An antibody Fv against a Stenotrophomonas AlpA family protein

A helical tyrosine stood at the centre of the site on the target, an AlpA family phage regulatory protein from Stenotrophomonas. All structures and binding outcomes described here were computed predictions, not measurements.

Target sequence: MADEIALLPLKEVKQKVGISTATIYRMMARGEFPKPRKIGTKSLWFQPEIDAFILAVAAGNAWSPNMGQNMGQDLAA

Starting Fv: VH: QVQLVQSGAEVKKPGASVKVSCKGSGYDFTKFIFHWVRQAPGQRLEWIGEILKMYDDIRYNQKFKGRVTLTVDISASTAYMELSSLRSEDTAVYYCARKHIYSLDYEIWGQGTLVTVSS VL: DVVMTQSPLSLPVTPGEPASISCRSSQSVLDSLGYNELNWYLQKPGQSPQLLIYGASDRASGVPDRFSGSGSGTDFTLKISRVEAEDVGVYYCMQYLYDPYTFGQGTKVEIK

This is the structural model for those sequences.
């Protein structure tokens, strides 16, 4: 399932990143975690941005908003 | 000073609904995470769900999904929990609690609302 | 659901003496950032719960330094270095890494 391009609900985001909802909210408010897209009444996360967050943290780096764009395809722009 | 004030005790019959209010104060009510928790007599605390208006995020304990609705009225500075199709095992004290999205170290609770479900 | 198990369930204490409460989770609550998503609460008689410890080891605002938390992963401990009369009540651990958030059974601390 790696490299899949999808919109993820919070439950799936939490499963992928392994952090609490409260921490996700705090990090989003500080610009340290990808913000969701609002699709109708739903908030969904762009999977390449979540995957970029995971890769940044695994490398000991801070995540930034442009890291998902290095996947070679721009689906969110 | 910030205080959460909950609505008064309720006595309900099985099958009815109850709506508990949780009035607070403070600036920018959209940035507060509200949790709802209940405690039946002699039992442990049980998480019902949480709501954060800033991201339109509402999550429920699956045990209550389909029977519980959480809302926030920003203009009234009030959070609400509505529980439908009440059963005798829903008799409990219902608490609201909140924390600011930036806070780890500060969380305030309402005084609790006793809901009694009896025939 | 993650099961939180506290020990002991009842803890009579002598004022001025230390007290220790254990909390064990059925799954690790250590998140991928190295943060333990575990809180301790005190519910004093006739009151609502109040936050004592967040992140397993950090004291909440206004909590006296006689309270300390420790542990990681699945095993956690709350310690009171010198119990005072105002510390009586029921202590709960809670995990908030996984939905639903779950609490321990509670540990009733009372003066003997």
């Amino acid at each position: 399932m790696a490299d899949e391009i999808a919109l993820l609900p919070l439950k799936e985001v939490k499963q992928k990143v392994g952090i609490s909802t409260a921490t996700i909210y705090r990090m989003m408010a500080r610009g340290e975690f990808p913000k969701p897209r609002k699709i109708g009444t739903k908030s969904l996360w762009f999977q390449p941005e979540i995957d970029a967050f995971i890769l940044a943290v695994a490398a000991g780096n801070a995540w930034s908003p442009n890291m998902g764009q290095n996947m070679g395809q721009d689906l969110a722009a | 000073q910030v205080q959460l004030v909950q609505s008064g005790a309720e006595v309900k019959k099985p099958g009815a609904s109850v709506k508990v209010s949780c009035k607070g104060s403070g600036y920018d009510f959209t940035k507060f995470i509200f949790h709802w928790v209940r405690q039946a007599p002699g039992q442990r605390l049980e998480w019902i769900g949480e709501i954060l208006k800033m991201y339109d995020d509402i999550r429920y304990n699956q045990k209550f999904k389909g029977r519980v609705t959480l809302t926030v009225d920003i203009s009234a500075s009030t959070a609400y929990m509505e529980l439908s199709s009440l059963r005798s095992e829903d008799t409990a004290v219902y608490y609201c609690a909140r924390k600011h999205i930036y806070s780890l170290d500060y969380e305030i609770w309402g005084q609790g609302t006793l809901v009694t479900v009896s025939s | 659901d993650v099961v939180m198990t506290q020990s002991p369930l009842s803890l009579p204490v002598t004022p001025g003496e230390p007290a220790s409460i254990s909390c064990r989770s059925s799954q690790s609550v250590l998140d991928s950032l190295g943060y333990n998503e575990l809180n301790w609460y005190l519910q004093k008689p006739g009151q609502s719960p109040q936050l004592l410890i967040y992140g397993a080891s950090d004291r909440a605002s206004g909590v006296p330094d006689r309270f300390s938390g420790s542990g990681s992963g699945t095993d956690f401990t709350l310690k009171i270095s010198r119990v005072e009369a105002e510390d009586v009540g029921v202590y709960y651990c809670m995990q908030y890494l996984y939905d639903p958030y779950t609490f321990g059974q509670g540990t009733k601390v009372e003066i003997k």

Numbering is sequential along each chain; H: and L: mark the binder's heavy and light chains, and target residues have no prefix. At the outset, H:I33, H:L52, H:Y55, H:D57 and H:I101 surrounded that tyrosine, Y25, while CDR-L1 lay along the G18–S20 loop.

1. For the variant with H:I33V, H:R59Y and L:L97V, predicted affinity fell relative to the start. H:I33 had rested on Y25, L:L97 on I19, and H:R59 had hydrogen-bonded to T21 despite the nearby positive charge of K14. No reliable pose emerged to apportion the loss, and the start remained the working design.

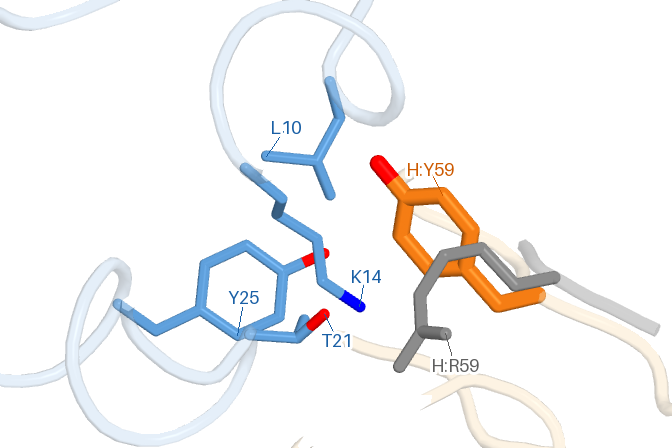
H:R59Y near L10, K14, T21 and Y25, with the old side chain gray, the new one orange and target residues blue. Only one of the repeated predictions is pictured each time, with dashes for its possible hydrogen bonds; the discussion ignores those that don't recur across predictions.

2. With H:D57L, H:K99M and H:Y102L, the binder was expected to bind more tightly. In CDR-H2, H:D57 had touched L10 and hydrogen-bonded to Y25; leucine instead lay against Y25, S43 and W45, plausibly a better match for aromatic surroundings. H:R59 picked up L10 and H:Y55 left Y25. In CDR-H3, H:L102 kept the A29 contact, and H:M99, like the lysine, had no lasting partner. All three replacements entered the working design.

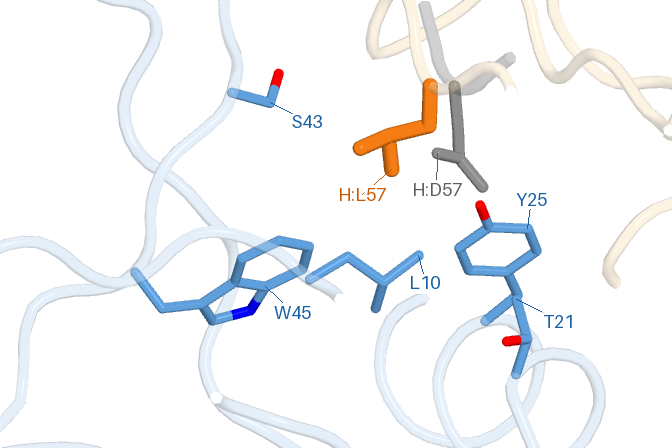
H:D57L among L10, T21, Y25, S43 and W45.

3. Taking on H:L57D, H:L104F and L:E37N was predicted to impair engagement. The aspartate regained its Y25 hydrogen bond but surrendered S43 and W45, and the shorter L:N37 bonded to S20 without reaching T23. H:F104 added A22 to the existing R26 contact, apparently too little compensation.

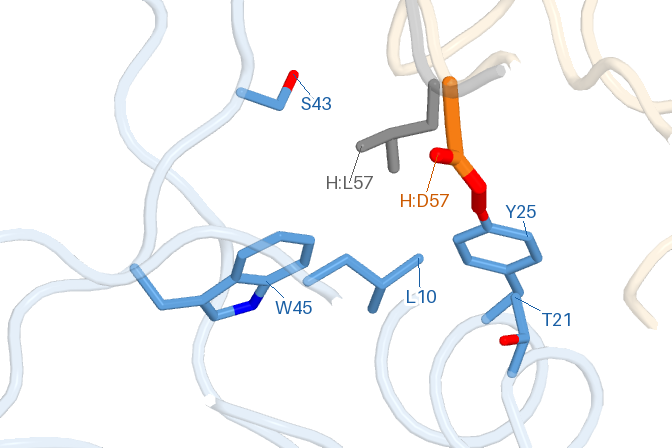
H:L57D beside L10, T21, Y25, S43 and W45.

4. For L:S32T with L:L97N, modelled affinity stayed about level. Threonine retained a hydroxyl and reproduced the serine's hydrogen bonds to the V17 and G18 backbone. In CDR-L3, L:N97 only grazed S20 where leucine had covered I19 and S20, suggesting that this packing mattered little. Neither replacement was kept.

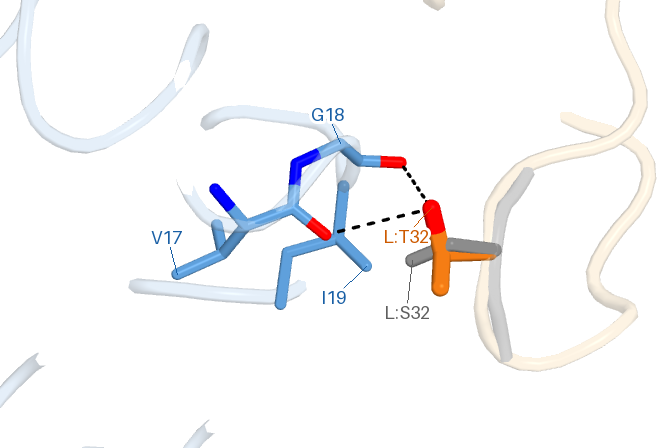
L:S32T alongside V17, G18 and I19.

5. With H:L104Y, L:D31N and L:L33D, the binder was expected to bind far less tightly. H:L104 had leaned on R26, L:D31 on I19, and L:L33 on I19, M27 and V57. Putting a carboxylate into that last, hydrophobic patch seemed the likeliest cost, although the variant could not be placed with confidence.

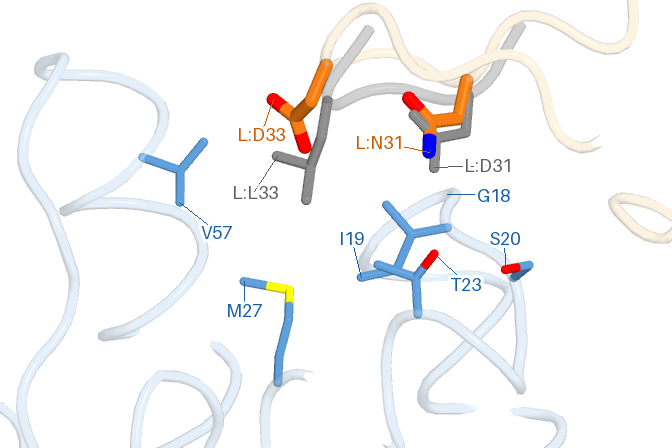
L:L33D and L:D31N laid onto the earlier design's pose, with G18, I19, S20, T23, M27 and V57.

6. Introducing H:L52F and L:Y35N was predicted to enhance engagement. H:F52 met Y25 as the leucine had, now with an aromatic ring, and L:N35 in CDR-L1 brushed T23 where tyrosine had made no consistent contact. These modest differences did not reveal which replacement helped. Both were carried forward.

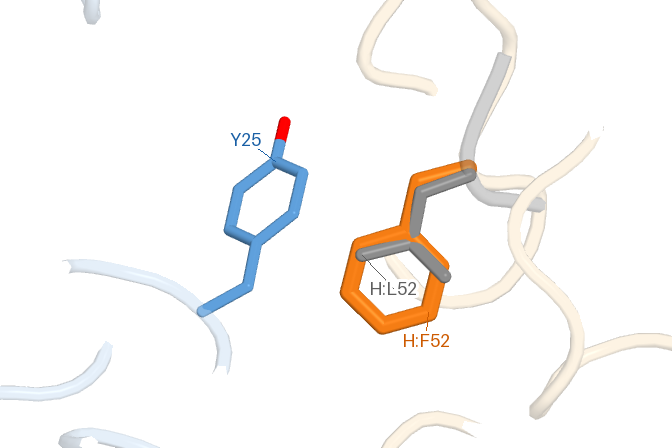
H:L52F next to Y25.

7. For H:I101F with L:L33W, computed affinity fell below that of the working design. Both larger side chains reached further: H:F101 added Y25 and M28 to A29, and L:W33 added F53 and V17, including a bond to the V17 backbone. However, L:S32 lost its side-chain bonds to V17 and G18, and L:L97 left I19. The extra bulk may have disturbed a better-fitting arrangement.

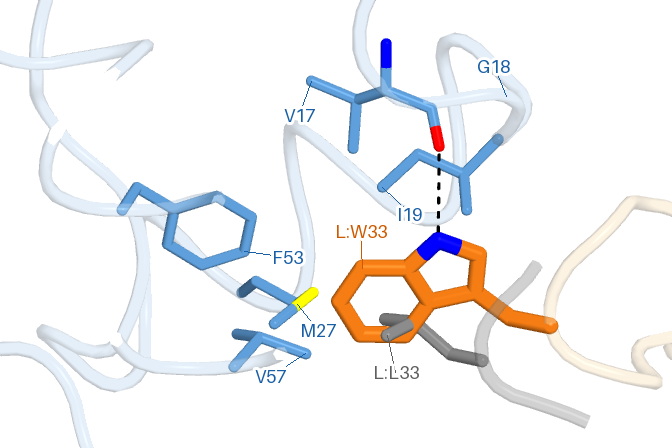
L:L33W amid V17, G18, I19, M27, F53 and V57.

8. With H:L57D and L:N35Y, much weaker binding was expected. Aspartate again exchanged S43 and W45 for a hydrogen bond to Y25, and L:Y35 lost the faint T23 contact, while H:Y55 returned to Y25. Together with variant 3, this argued for leucine at H:57, though neither tested it alone.

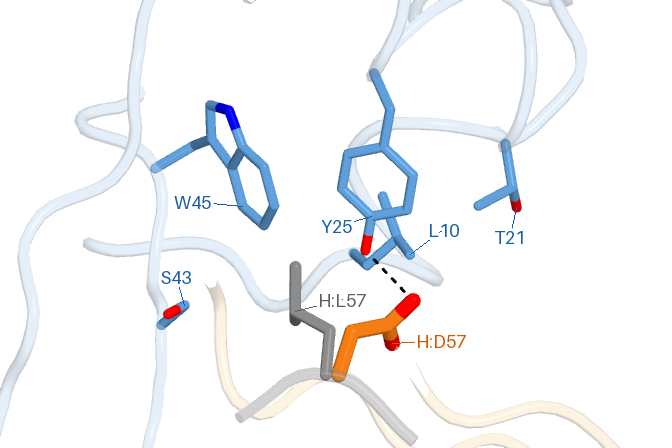
H:L57D with L10, T21, Y25, S43 and W45 around it.

9. Adopting L:S32H and L:D99S was predicted to impair engagement severely. Histidine preserved the main-chain bond to G18 but not the hydroxyl's bonds to the V17 and G18 backbone. L:S99 gave up the CDR-L3 salt bridge to K14, and L:L97 slipped off I19. Either polar loss could have been responsible.

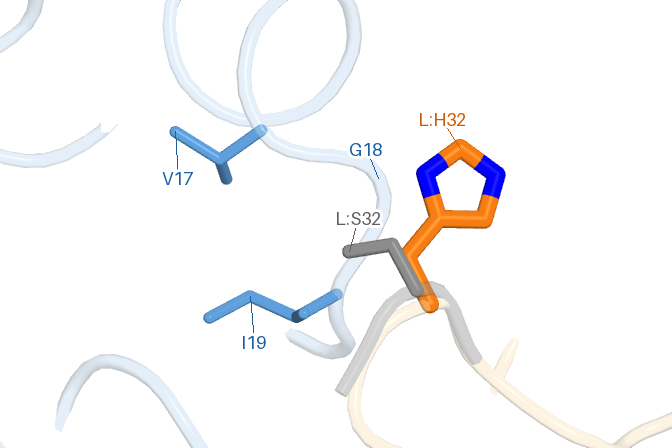
L:S32H beside V17, G18 and I19.

10. For H:E50D, H:L57R and H:R59Y, all in CDR-H2, predicted affinity fell sharply. H:E50 had skimmed T21 and Y25, H:L57 had lain against Y25, S43 and W45, and H:R59 against L10 and T21. Arginine may have suited the leucine's niche poorly, but without a dependable pose this remained conjecture.

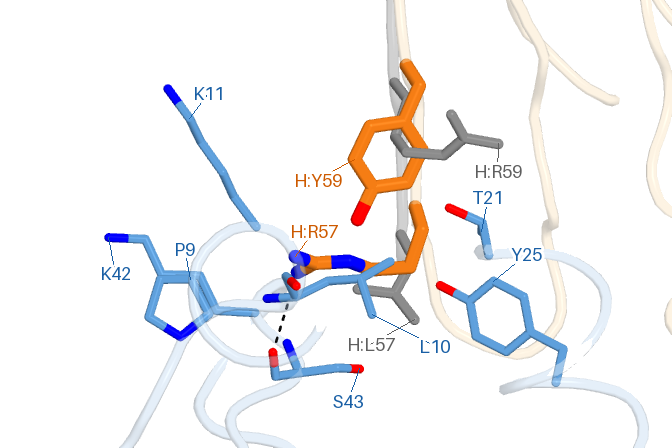
H:L57R and H:R59Y with P9, L10, K11, T21, Y25, K42 and S43.

11. With H:D56I and L:Y96L, the binder was expected to bind less tightly. Isoleucine forfeited the salt bridge to K38 and scarcely reached T41, while L:L96 only brushed S20 and A22 where tyrosine had sat on A22. A new backbone hydrogen bond between H:M54 and K38 apparently could not offset these losses.

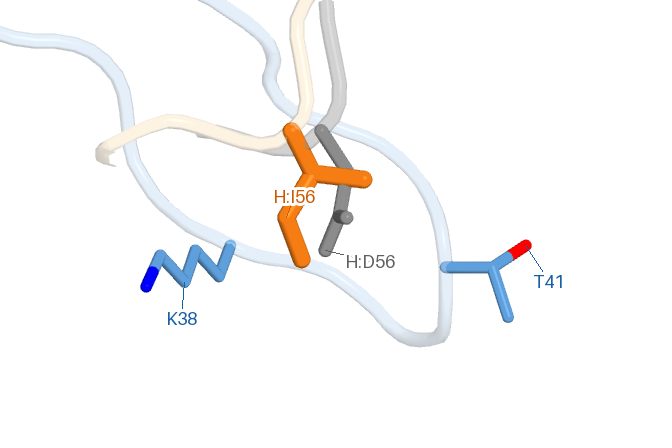
H:D56I near K38 and T41.

12. Taking on H:M54K, H:L104P and L:D58N was predicted to enhance engagement. Proline kept the leucine's contact with R26, H:K54 lost a marginal one with K38, and L:58 in CDR-L2 had no steady partner either way. The contacts did not explain the gain; proline may have stiffened CDR-H3. All three joined the working design.

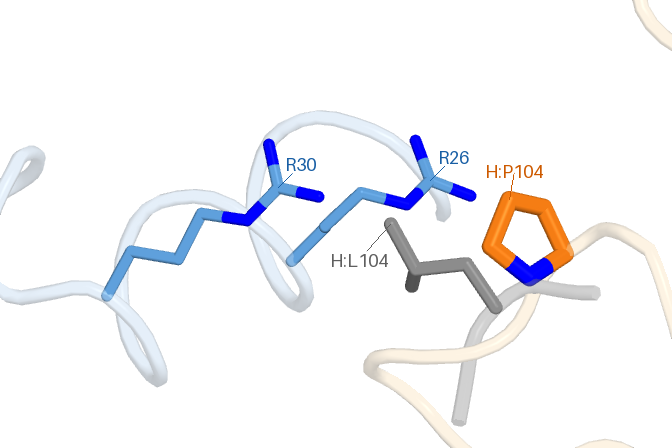
H:L104P beside R26 and R30.

13. For H:E50V, L:E37H and L:Y96Q, modelled affinity dropped steeply. L:E37 had hydrogen-bonded to S20 and T23, whose hydroxyls suit a carboxylate; L:Y96 had covered A22, and H:E50 had lightly touched T21 and Y25. Disruption around the start of this helix was a plausible cause, but no trustworthy pose was available to confirm it.

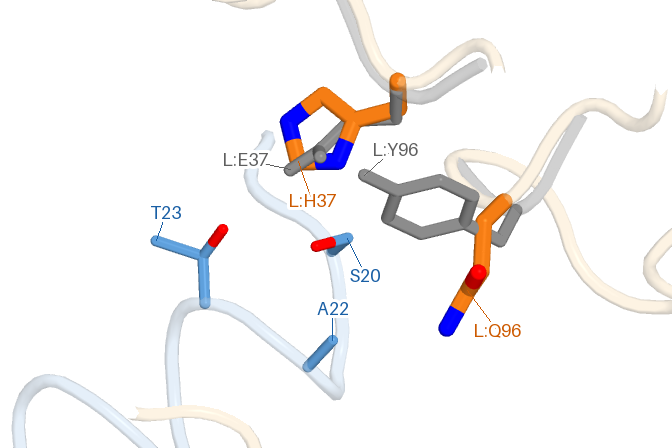
L:E37H and L:Y96Q superimposed on the earlier design's pose, with S20, A22 and T23.

14. With H:I33V, H:F52L and H:I58T, the binder was expected to bind about as tightly. H:V33 and H:L52 both still met Y25, and H:58 remained without a stable contact. A ring at H:52 therefore looked dispensable, hinting that L:Y35N had mattered in variant 6. The working design was unchanged.

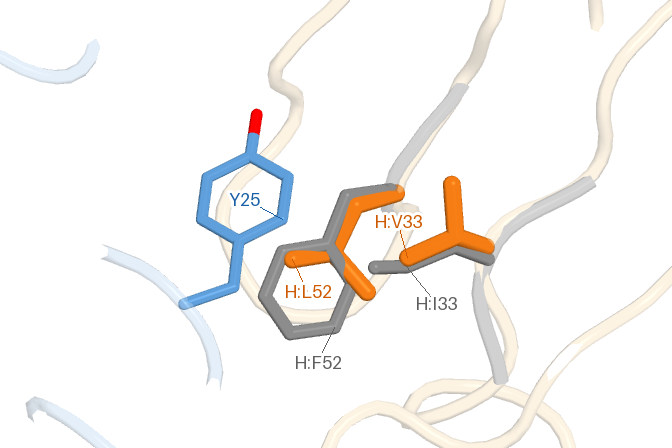
H:I33V and H:F52L around Y25.

15. Introducing H:L57W and L:D31Y was predicted to weaken engagement greatly. Large aromatics replaced the leucine against Y25, S43 and W45 and the aspartate against I19. Crowding at either place was conceivable, though the modelled complex was too uncertain to show it.

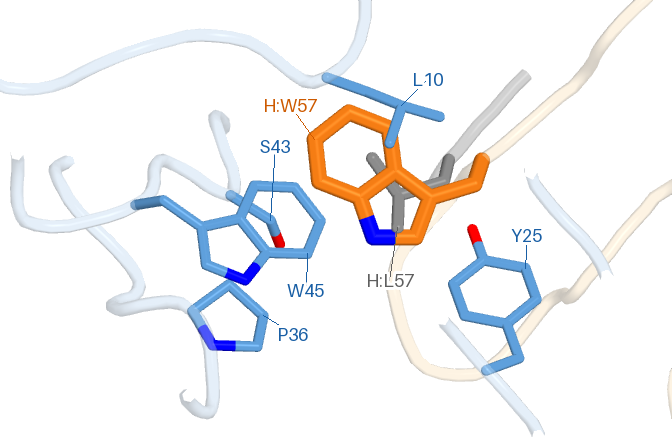
H:L57W among L10, Y25, P36, S43 and W45.

16. For H:E50Q with L:L33P, computed affinity fell a long way. H:Q50 grazed T21 and Y25 as before, but proline held only I19 and lost M27. L:D31 gained a hydrogen bond to the S20 backbone and L:N35 one to T23, while L:L97 left I19 and the L:D99 bridge to K14 broke. Proline may have shifted how the light chain sat.

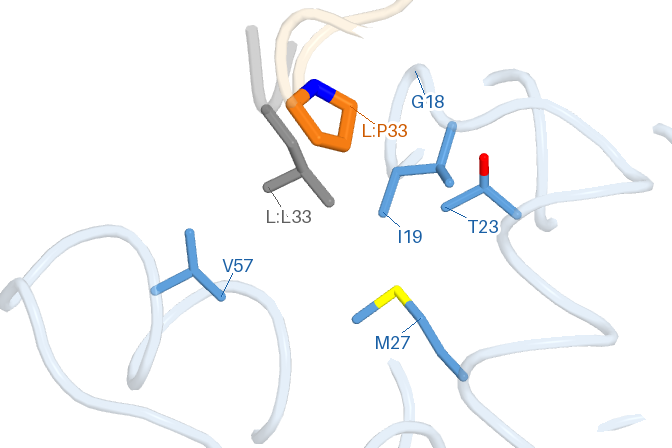
L:L33P with G18, I19, T23, M27 and V57.

17. With H:Y55V, H:D56T and H:L57I, looser binding was expected. Valine kept the backbone bond to S43 but traded M28 and P36 for Y25. Threonine lost the K38 salt bridge, and isoleucine held S43 and W45 without Y25. Any of these could have contributed, although the missing bridge echoed variant 11.

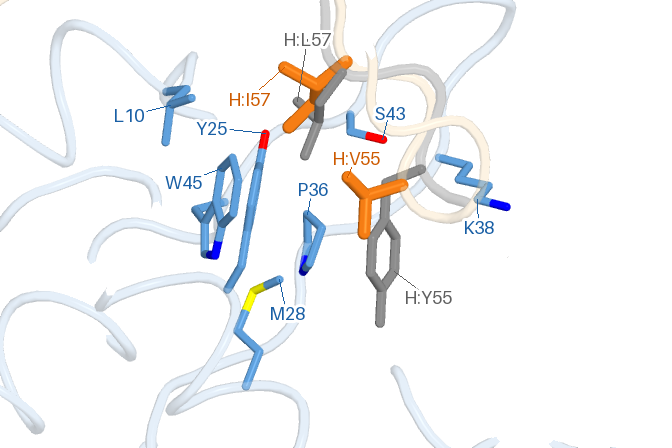
H:Y55V and H:L57I near L10, Y25, M28, P36, K38, S43 and W45.

The best design overall was variant 12, carrying H:L52F, H:M54K, H:D57L, H:K99M, H:Y102L, H:L104P, L:Y35N and L:D58N. Its predicted binding was far better than that of the start, and its interface was modelled with confidence.

Final Fv: VH: QVQLVQSGAEVKKPGASVKVSCKGSGYDFTKFIFHWVRQAPGQRLEWIGEIFKKYDLIRYNQKFKGRVTLTVDISASTAYMELSSLRSEDTAVYYCARMHILSPDYEIWGQGTLVTVSS VL: DVVMTQSPLSLPVTPGEPASISCRSSQSVLDSLGNNELNWYLQKPGQSPQLLIYGASNRASGVPDRFSGSGSGTDFTLKISRVEAEDVGVYYCMQYLYDPYTFGQGTKVEIK

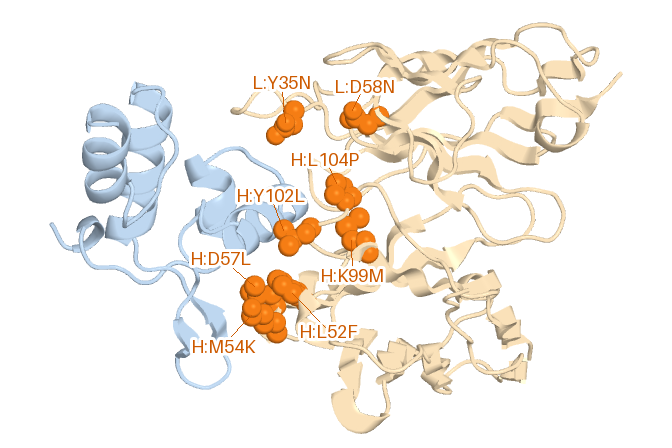
The whole final complex, with the target pale blue, the binder pale orange and side chains differing from the start as orange spheres.

Since replacements always came in groups, preferences at single positions were inferences. On the heavy chain, the predictions favored hydrophobic side chains around Y25, especially a leucine at H:57 that also reached S43 and W45. Isoleucine or valine served at H:33, and leucine or phenylalanine at H:52. Around this core they favored tyrosine at H:55 against M28 and P36, an acid at H:56 for K38, and compact nonpolar CDR-H3 residues over R26, A29 and R30.

On the light chain, they favored a small hydroxyl at L:32 for the V17–G18 backbone, leucine at L:33 for I19 and M27, glutamate at L:37 for S20 and T23, tyrosine at L:96 over A22, an acid at L:99 for K14, and probably asparagine at L:35. They disfavored variants with charge or tryptophan at H:57 or L:33, proline at L:33, tyrosine at H:59, or either salt bridge removed, as well as extra packing gained at the expense of hydrogen bonds to the target's backbone.